Mutations in a minibinder against a SWIM-type domain-containing protein

The starting design is a 93-residue minibinder that lays its second strand along a strand of the target, a SWIM-type domain-containing protein, and rests its first helix against the target's helices.

Starting design: NPNYLEMEIEIDIYTPDGKDSLTMRFTLEAPRDDDNIVAIVMIALGIRVSSSVDPSMEDDFLDALEDGSVGKNSASVSFTAKNGYSVDIRASS

Target, possibly a single domain of the protein: MDPSFMKKIEKAKDYAVQPDRIKIKTYQAEFRGDNGNHTITYEGEQWHCDCDYYVGRENCTHVMAMQIMLEGMVSTEFLVSQQV

Predicted structure:
């Protein structure tokens, strides 16, 4: 295996476990499946999902799953306000 | 900010039967602390995303990188994991 390539992987593993050096500005996810399609967005430090549960509560399992996946790379303000 | 590089990353994931998919599009910034920062960020994000889908996919992703494309301002990789999921990742600045 190329030593230079291994160095890139090692550095990327460090970024993956300490992700605060990566700052997501915008994010869009589209789930497509048998139960329909859902779009999740993150922009201006605000999250949104077009599922019915989110519209009534400003939170849903889709947004929470993405927040967990992207922990450290996005604003934590949503998590704090959710505790209210 | 000249110390940060803005980039775009798109990840497509398909279930083994191809009936369900997830498309993720990111715009993000990272510090210019490596000439290959686009590739490094793509790999870091790929690790996080692959592990979130299924922990077994991380090694499949890392193995696929040997056949991926790496440029100064771009990187990409495509693979089918052992569990049958298909993943395509493209990054550019």

All structures and binding outcomes here are computed, not measured.

Binder residues S21 to E29 pair with target residues K23 to R32 through backbone hydrogen bonds. The binder's first helix covers target A12, Y15, A16 and M69, while binder D33 and D34 form salt bridges with target K11. Its second helix reaches target M1 and F5. Mutations always refer to the binder, and each round starts from the best design so far.

Round 1. L28Q replaces a strand leucine touching target I22 and I24, and L65Y a second-helix leucine touching target F5. Carrying both, the binder is predicted to attach less firmly, and they are dropped. Q28 keeps only target I22, Y65 stays on target F5, and binder A44 loses target Y15 and A16. The bulkier tyrosine may shift how the helices sit, but neither mutation is tested alone.

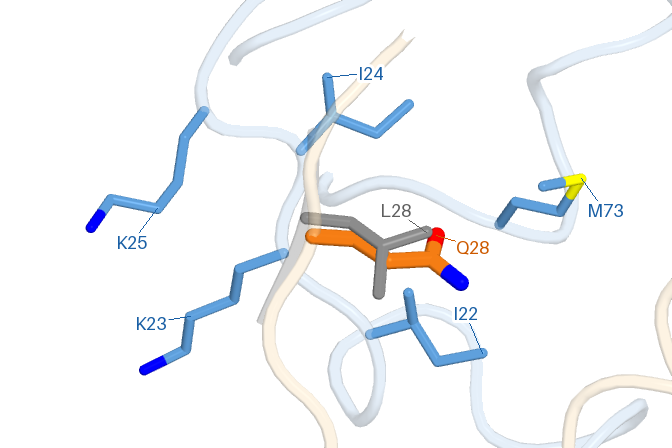
L28Q, with the old side chain gray, the new one orange, and target residues including I22 and I24 blue. Dashes in these pictures mark polar contacts in a single prediction; the text goes by what most predictions agree on, which may be fewer bonds.

Round 2. I40K and V49F alter the first helix, where I40 lies against target K11, A12 and Y15, and V49 against target M69. Benchmarked against the starting design, the variant ranks lower for predicted binding and is set aside. K40 loses target A12 and puts a positive charge beside target K11, while F49 still meets target M69. Charge repulsion is a plausible cost, as is crowding by the larger ring.

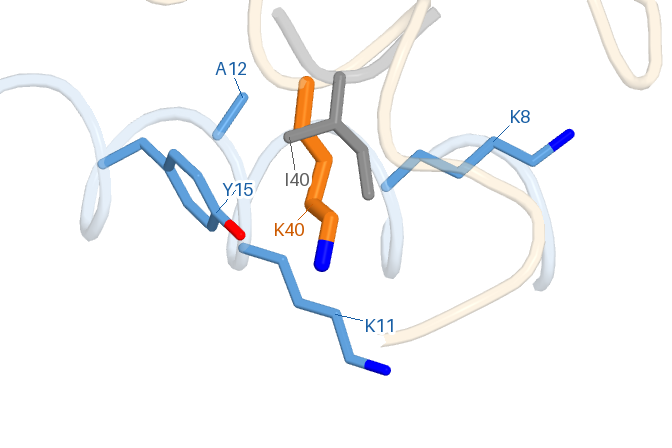
I40K beside target K8, K11, A12 and Y15.

Round 3. D20Y changes a loop aspartate that touches target G33 and hydrogen-bonds to the backbone of target D34, and I37V shortens a helix residue resting on target Y15. With these mutations, the modelled interaction is essentially unaffected, and neither is kept. Y20 removes a pairing of like charges and hydrogen-bonds to target D34. V37 loses steady contact, but binder V41 now meets target Y15, which may compensate.

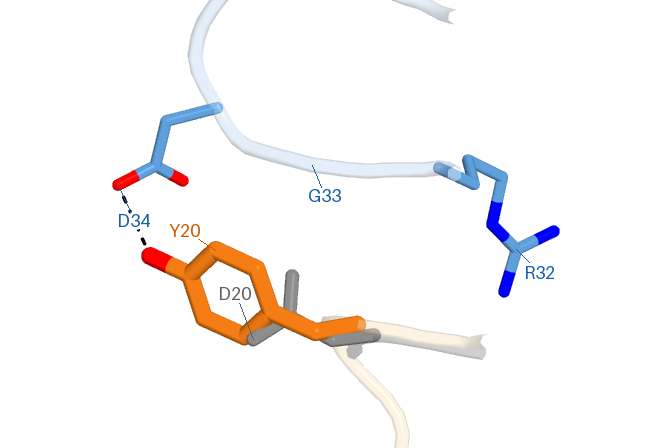
D20Y beside target R32, G33 and D34.

Round 4. I47L changes a first-helix residue lying on target K13 and A16, and L62V a second-helix residue that only grazes target I9 and K13. Carrying the pair, the binder is expected to attach about as firmly, so the starting design stands. L47 retains target K13, and V62 still brushes target I9. Both side chains remain hydrophobic, which may be why the changes in shape matter little.

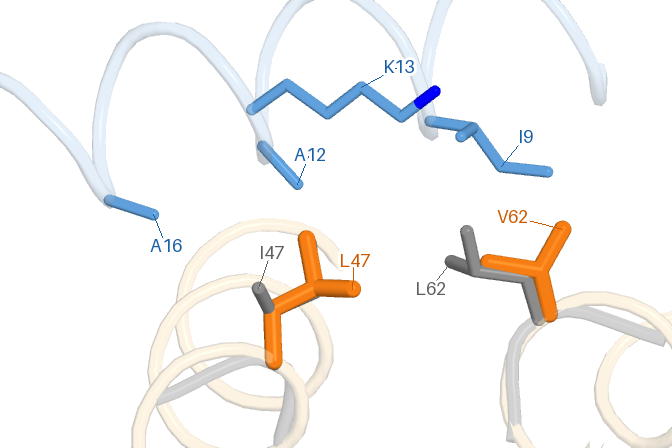
I47L and L62V with target I9, A12, K13 and A16.

Round 5. T23N replaces a strand threonine that pairs with the backbone of target E30 and hydrogen-bonds to target R32. I40M replaces the isoleucine on target K11, A12 and Y15. Against the starting design, the variant ranks about equally for predicted binding and is not adopted. N23 keeps the backbone pairing but loses the bond to target R32, and M40 trades target A12 for K8. Flexible, uncharged methionine probably suits the nonpolar stems of these lysines much as isoleucine does.

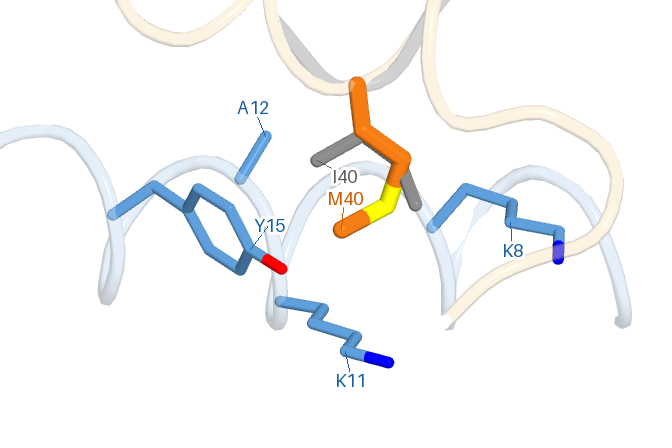
I40M among target K8, K11, A12 and Y15.

Round 6. R25P changes a strand residue whose backbone pairs with target Q28, and L65A trims the leucine on target F5. In this variant, interaction is predicted to be strongly disfavoured, and both mutations are discarded. The binder cannot be placed reliably, so its new contacts are unknown. Proline lacks the amide hydrogen used in strand pairing and probably disrupts the shared sheet, although the smaller side chain at binder position 65 may contribute.

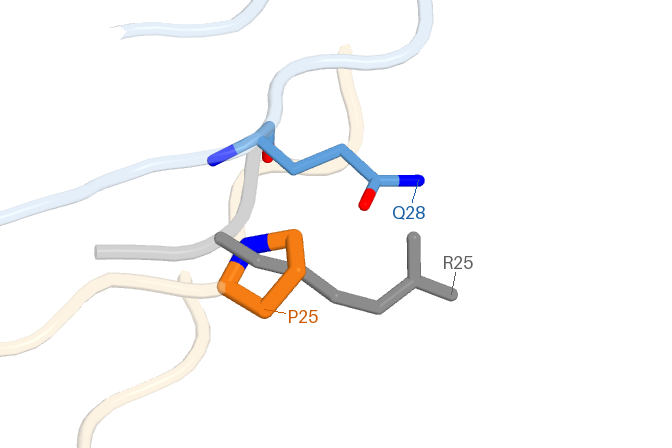
R25P opposite target Q28.

Round 7. I40V shortens the isoleucine on target K11, A12 and Y15. R48E reverses the charge of a first-helix arginine that hydrogen-bonds to the backbones of target A16, M69 and E71. With both, the binder is predicted to hold less firmly, and they are dropped. V40 keeps its partners, whereas E48 loses those hydrogen bonds and touches only target M73. The likely reason is that glutamate cannot donate hydrogen bonds to backbone carbonyls.

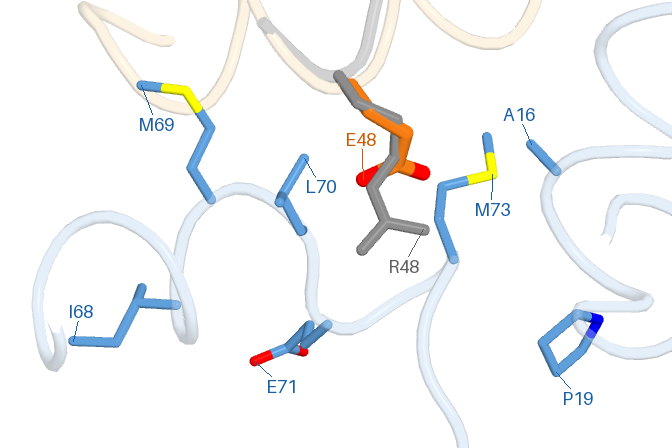
R48E with target residues including A16, M69, E71 and M73.

Round 8. M24Q and L28D put polar residues on the pairing strand, where M24 touches target Y27 and L28 touches target I22 and I24. Benchmarked against the starting design, the variant ranks higher for predicted binding and becomes the best design so far. Q24 hydrogen-bonds to target Y27 and also reaches target A29. D28 retains target I24, and binder L65 gains target I9. The new hydrogen bond from glutamine is a plausible source of the gain, but the two mutations are not separated.

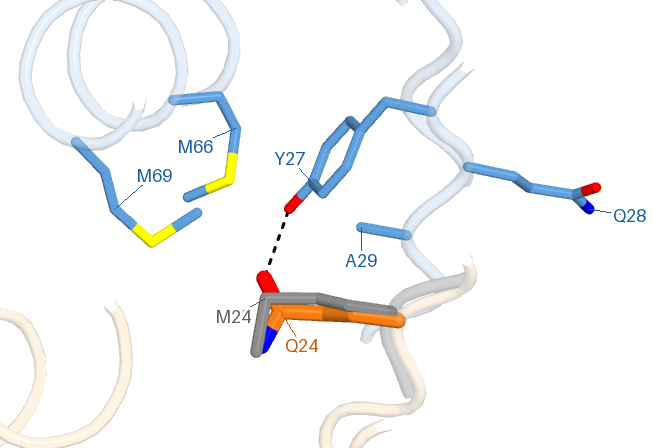
M24Q near target Y27, Q28, A29, M66 and M69.

Round 9. K19S changes a loop lysine that skims target R32 and G33, and V49I enlarges the valine on target M69. Under these mutations, the modelled interaction is disfavoured, and neither is retained. S19 remains peripheral and I49 still meets target M69, so the contacts do not explain the decline. Round 2 also enlarges binder V49 and fares worse, hinting at limited room there.

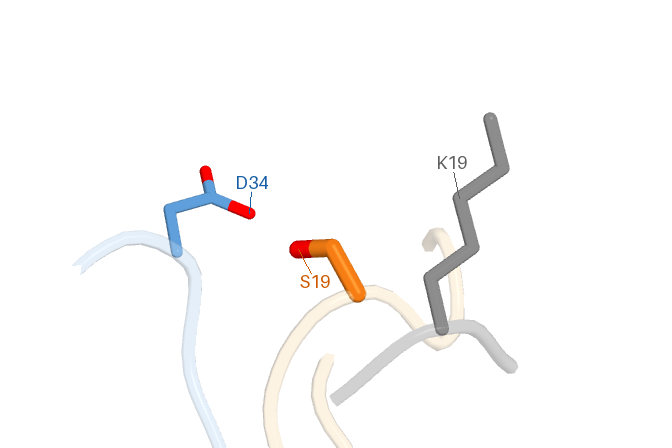
K19S near target D34.

Round 10. F26Y adds a hydroxyl to a strand phenylalanine set among target I24, Y27 and L70, and I37V again shortens the residue on target Y15. Carrying these, the binder is expected to attach less firmly, and they are set aside. Y26 keeps the same neighbours, while binder V41 again takes over target Y15 from V37. Since I37V is tolerated in round 3, suspicion falls on the hydroxyl, which may be costly to bury in a largely nonpolar site.

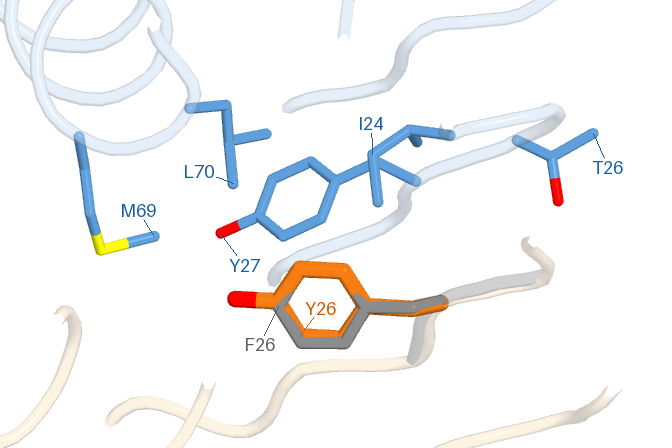
F26Y among target I24, T26, Y27, M69 and L70.

Round 11. A30L enlarges a strand alanine in slight contact with target R21, and E66S shortens a second-helix glutamate lying on target M1. Compared with the best design so far, the variant ranks lower for predicted binding and is dropped. L30 finds no lasting partner, S66 leaves target M1 and only grazes target F5, and binder P31 loses target R21. Serine may be too short to replace glutamate's packing, though the leucine could also be responsible.

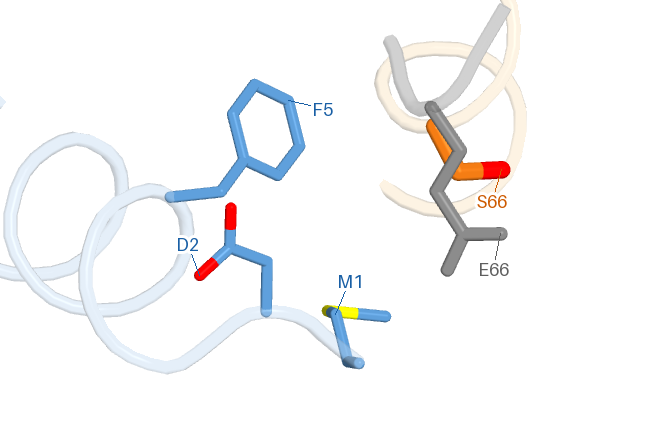
E66S near target M1, D2 and F5.

Round 12. E29I changes a strand residue that pairs with target K23 and leans on target K25. R48W replaces the arginine bonded to the backbones of target A16, M69 and E71. With this pair, interaction is predicted to be disfavoured, and neither is kept. I29 loses the strand pairing, and W48 lies on target M69 and M73 without arginine's hydrogen bonds. Together with round 7, this suggests that those bonds matter, although the loosened strand may also cost binding.

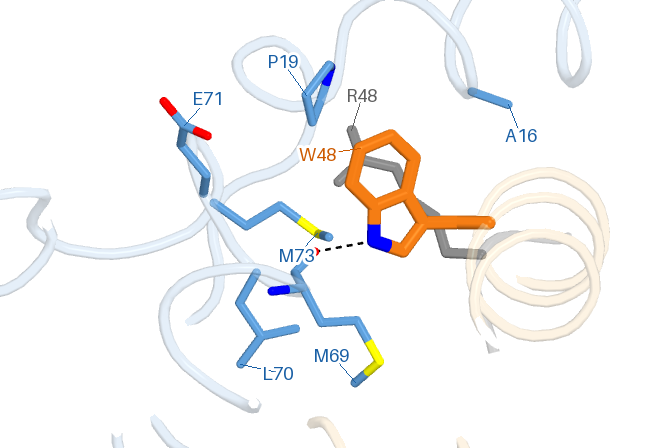
R48W with target residues including A16, M69, E71 and M73.

Round 13. L22K replaces a strand leucine on target F31, and A30S the alanine at the edge of target R21. Carrying both, the binder is predicted to attach with about equal firmness, so the best design so far stands. K22 still lies on target F31, perhaps because lysine's long hydrocarbon stem can stand in for leucine. S30 makes no stable contact. Binder P31 again loses target R21, suggesting that this contact is dispensable.

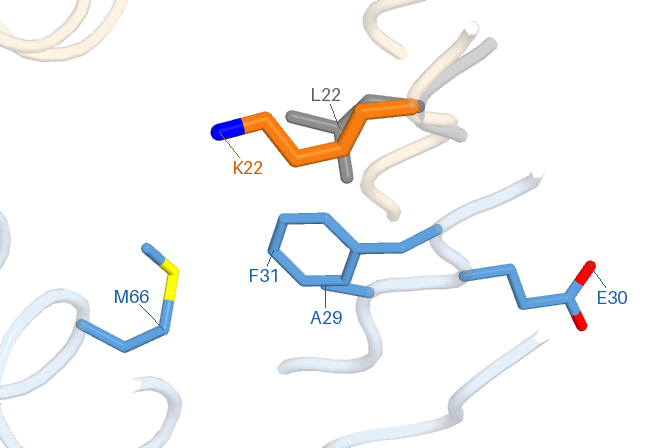
L22K beside target A29, E30, F31 and M66.

Round 14. L62T and E66F alter the second helix, where L62 now rests on target I9 and E66 on target M1. Benchmarked against the best design so far, the variant ranks far lower for predicted binding and is discarded. T62 leaves target I9, F66 moves onto target F5 and I9, and binder D33 loses its hydrogen bond to target Y15. The large ring may displace the helix, and threonine may weaken its packing, but their effects cannot be separated.

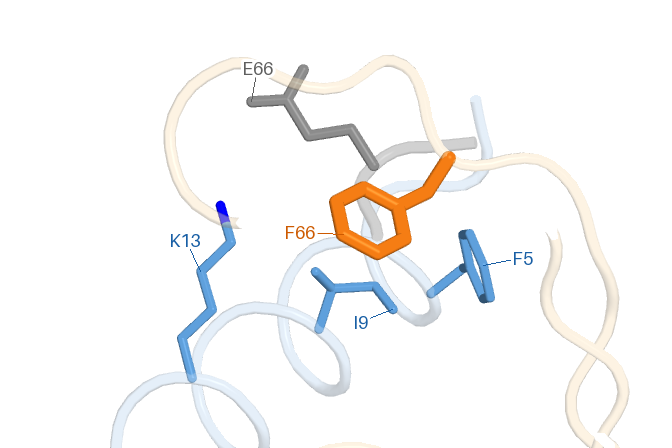
E66F near target F5, I9 and K13, with the old binder laid onto the new pose.

Round 15. R25N changes the strand residue paired with target Q28, and I40V shortens the isoleucine now touching target K8, K11, A12 and Y15. In this variant, the computed interaction is largely unaffected, and neither mutation is carried forward. N25 preserves the backbone pairing, as proline presumably cannot, and V40 gives up only target K8. This tolerance of valine points to R48E as the likelier cause of the decline in round 7.

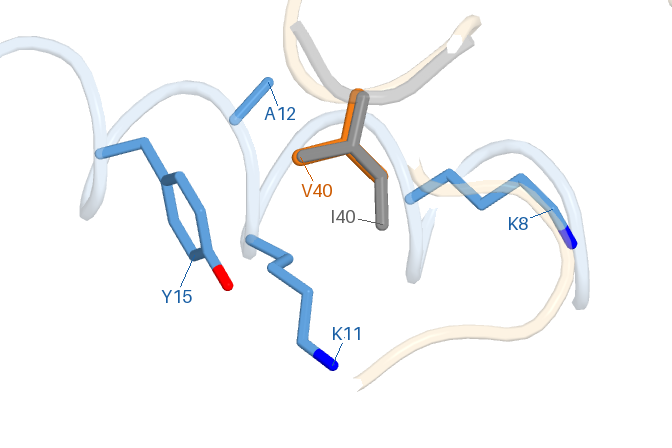
I40V beside target K8, K11, A12 and Y15.

Round 16. T27R replaces a strand threonine that pairs with target K25 and T26 and makes further hydrogen bonds to the latter. A39L enlarges a first-helix alanine with no regular target contact. Carrying both, the binder is predicted to attach more firmly, and this becomes the best design so far. R27 keeps only the backbone pairing, while L39 reaches target F5 and K8. Leucine plausibly fills unused space with nonpolar contact, though a contribution from arginine cannot be excluded.

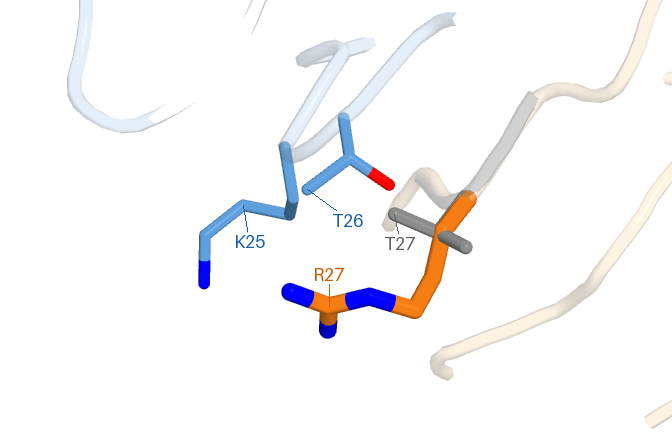
T27R opposite target K25 and T26.

Round 17. R25L changes the residue paired with target Q28, and F26Y revisits the phenylalanine among target I24, Y27 and L70. Against the best design so far, the variant ranks lower for predicted binding and is dropped. L25 keeps the backbone pairing and also rests on target Q28, while Y26 exchanges target I24 for M69. Binder position 25 accepts asparagine and both variants with F26Y fare worse, so the hydroxyl is again the likelier cause.

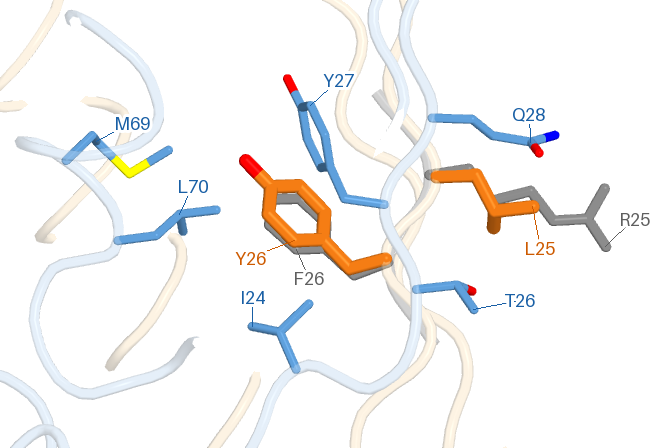
F26Y and R25L with target I24, T26, Y27, Q28, M69 and L70.

The best design overall comes from round 16 and carries M24Q, T27R, L28D and A39L. Its predicted binding is far better than that of the starting design, and its interface is modelled with confidence.

Final design: NPNYLEMEIEIDIYTPDGKDSLTQRFRDEAPRDDDNIVLIVMIALGIRVSSSVDPSMEDDFLDALEDGSVGKNSASVSFTAKNGYSVDIRASS

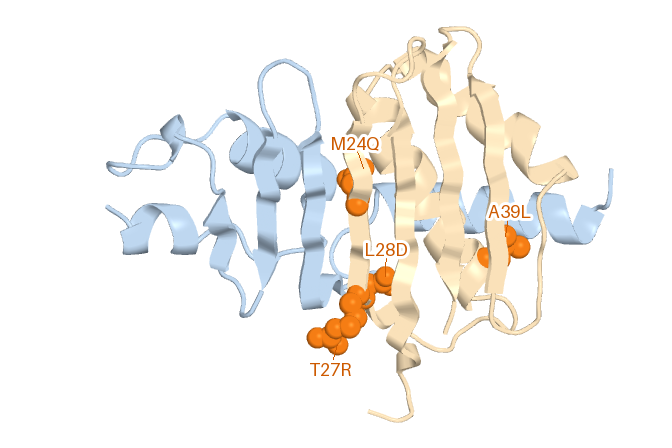
The final complex, with the target pale blue, the binder pale orange, and side chains that differ from the start as orange spheres.

The predictions favour a binder that pairs an unbroken strand with target K23 to R32. Because this pairing uses the backbone, several side chains can vary, including lysine at binder position 22 and asparagine at 23 or 25. Phenylalanine is preferred at binder position 26, against target I24, Y27 and L70. Binder Q24, which hydrogen-bonds to target Y27, is favoured in combination with D28.

On the binder's first helix, the predictions favour leucine at 39 against target F5 and K8 (tested only with R27), a hydrophobic residue at 40 against target K11 and Y15, arginine at 48 to bond with the target backbone, and valine at 49 against target M69. The best design also keeps binder D33 and D34, whose salt bridges are never tested by mutating them, and binder L65 and E66 against the target's N-terminal residues.

The changes to avoid, each inferred from paired mutations, are proline in the pairing strand, tyrosine at binder position 26, positive charge at 40, loss of arginine at 48, extra bulk at 49, and small or aromatic replacements at 65 and 66.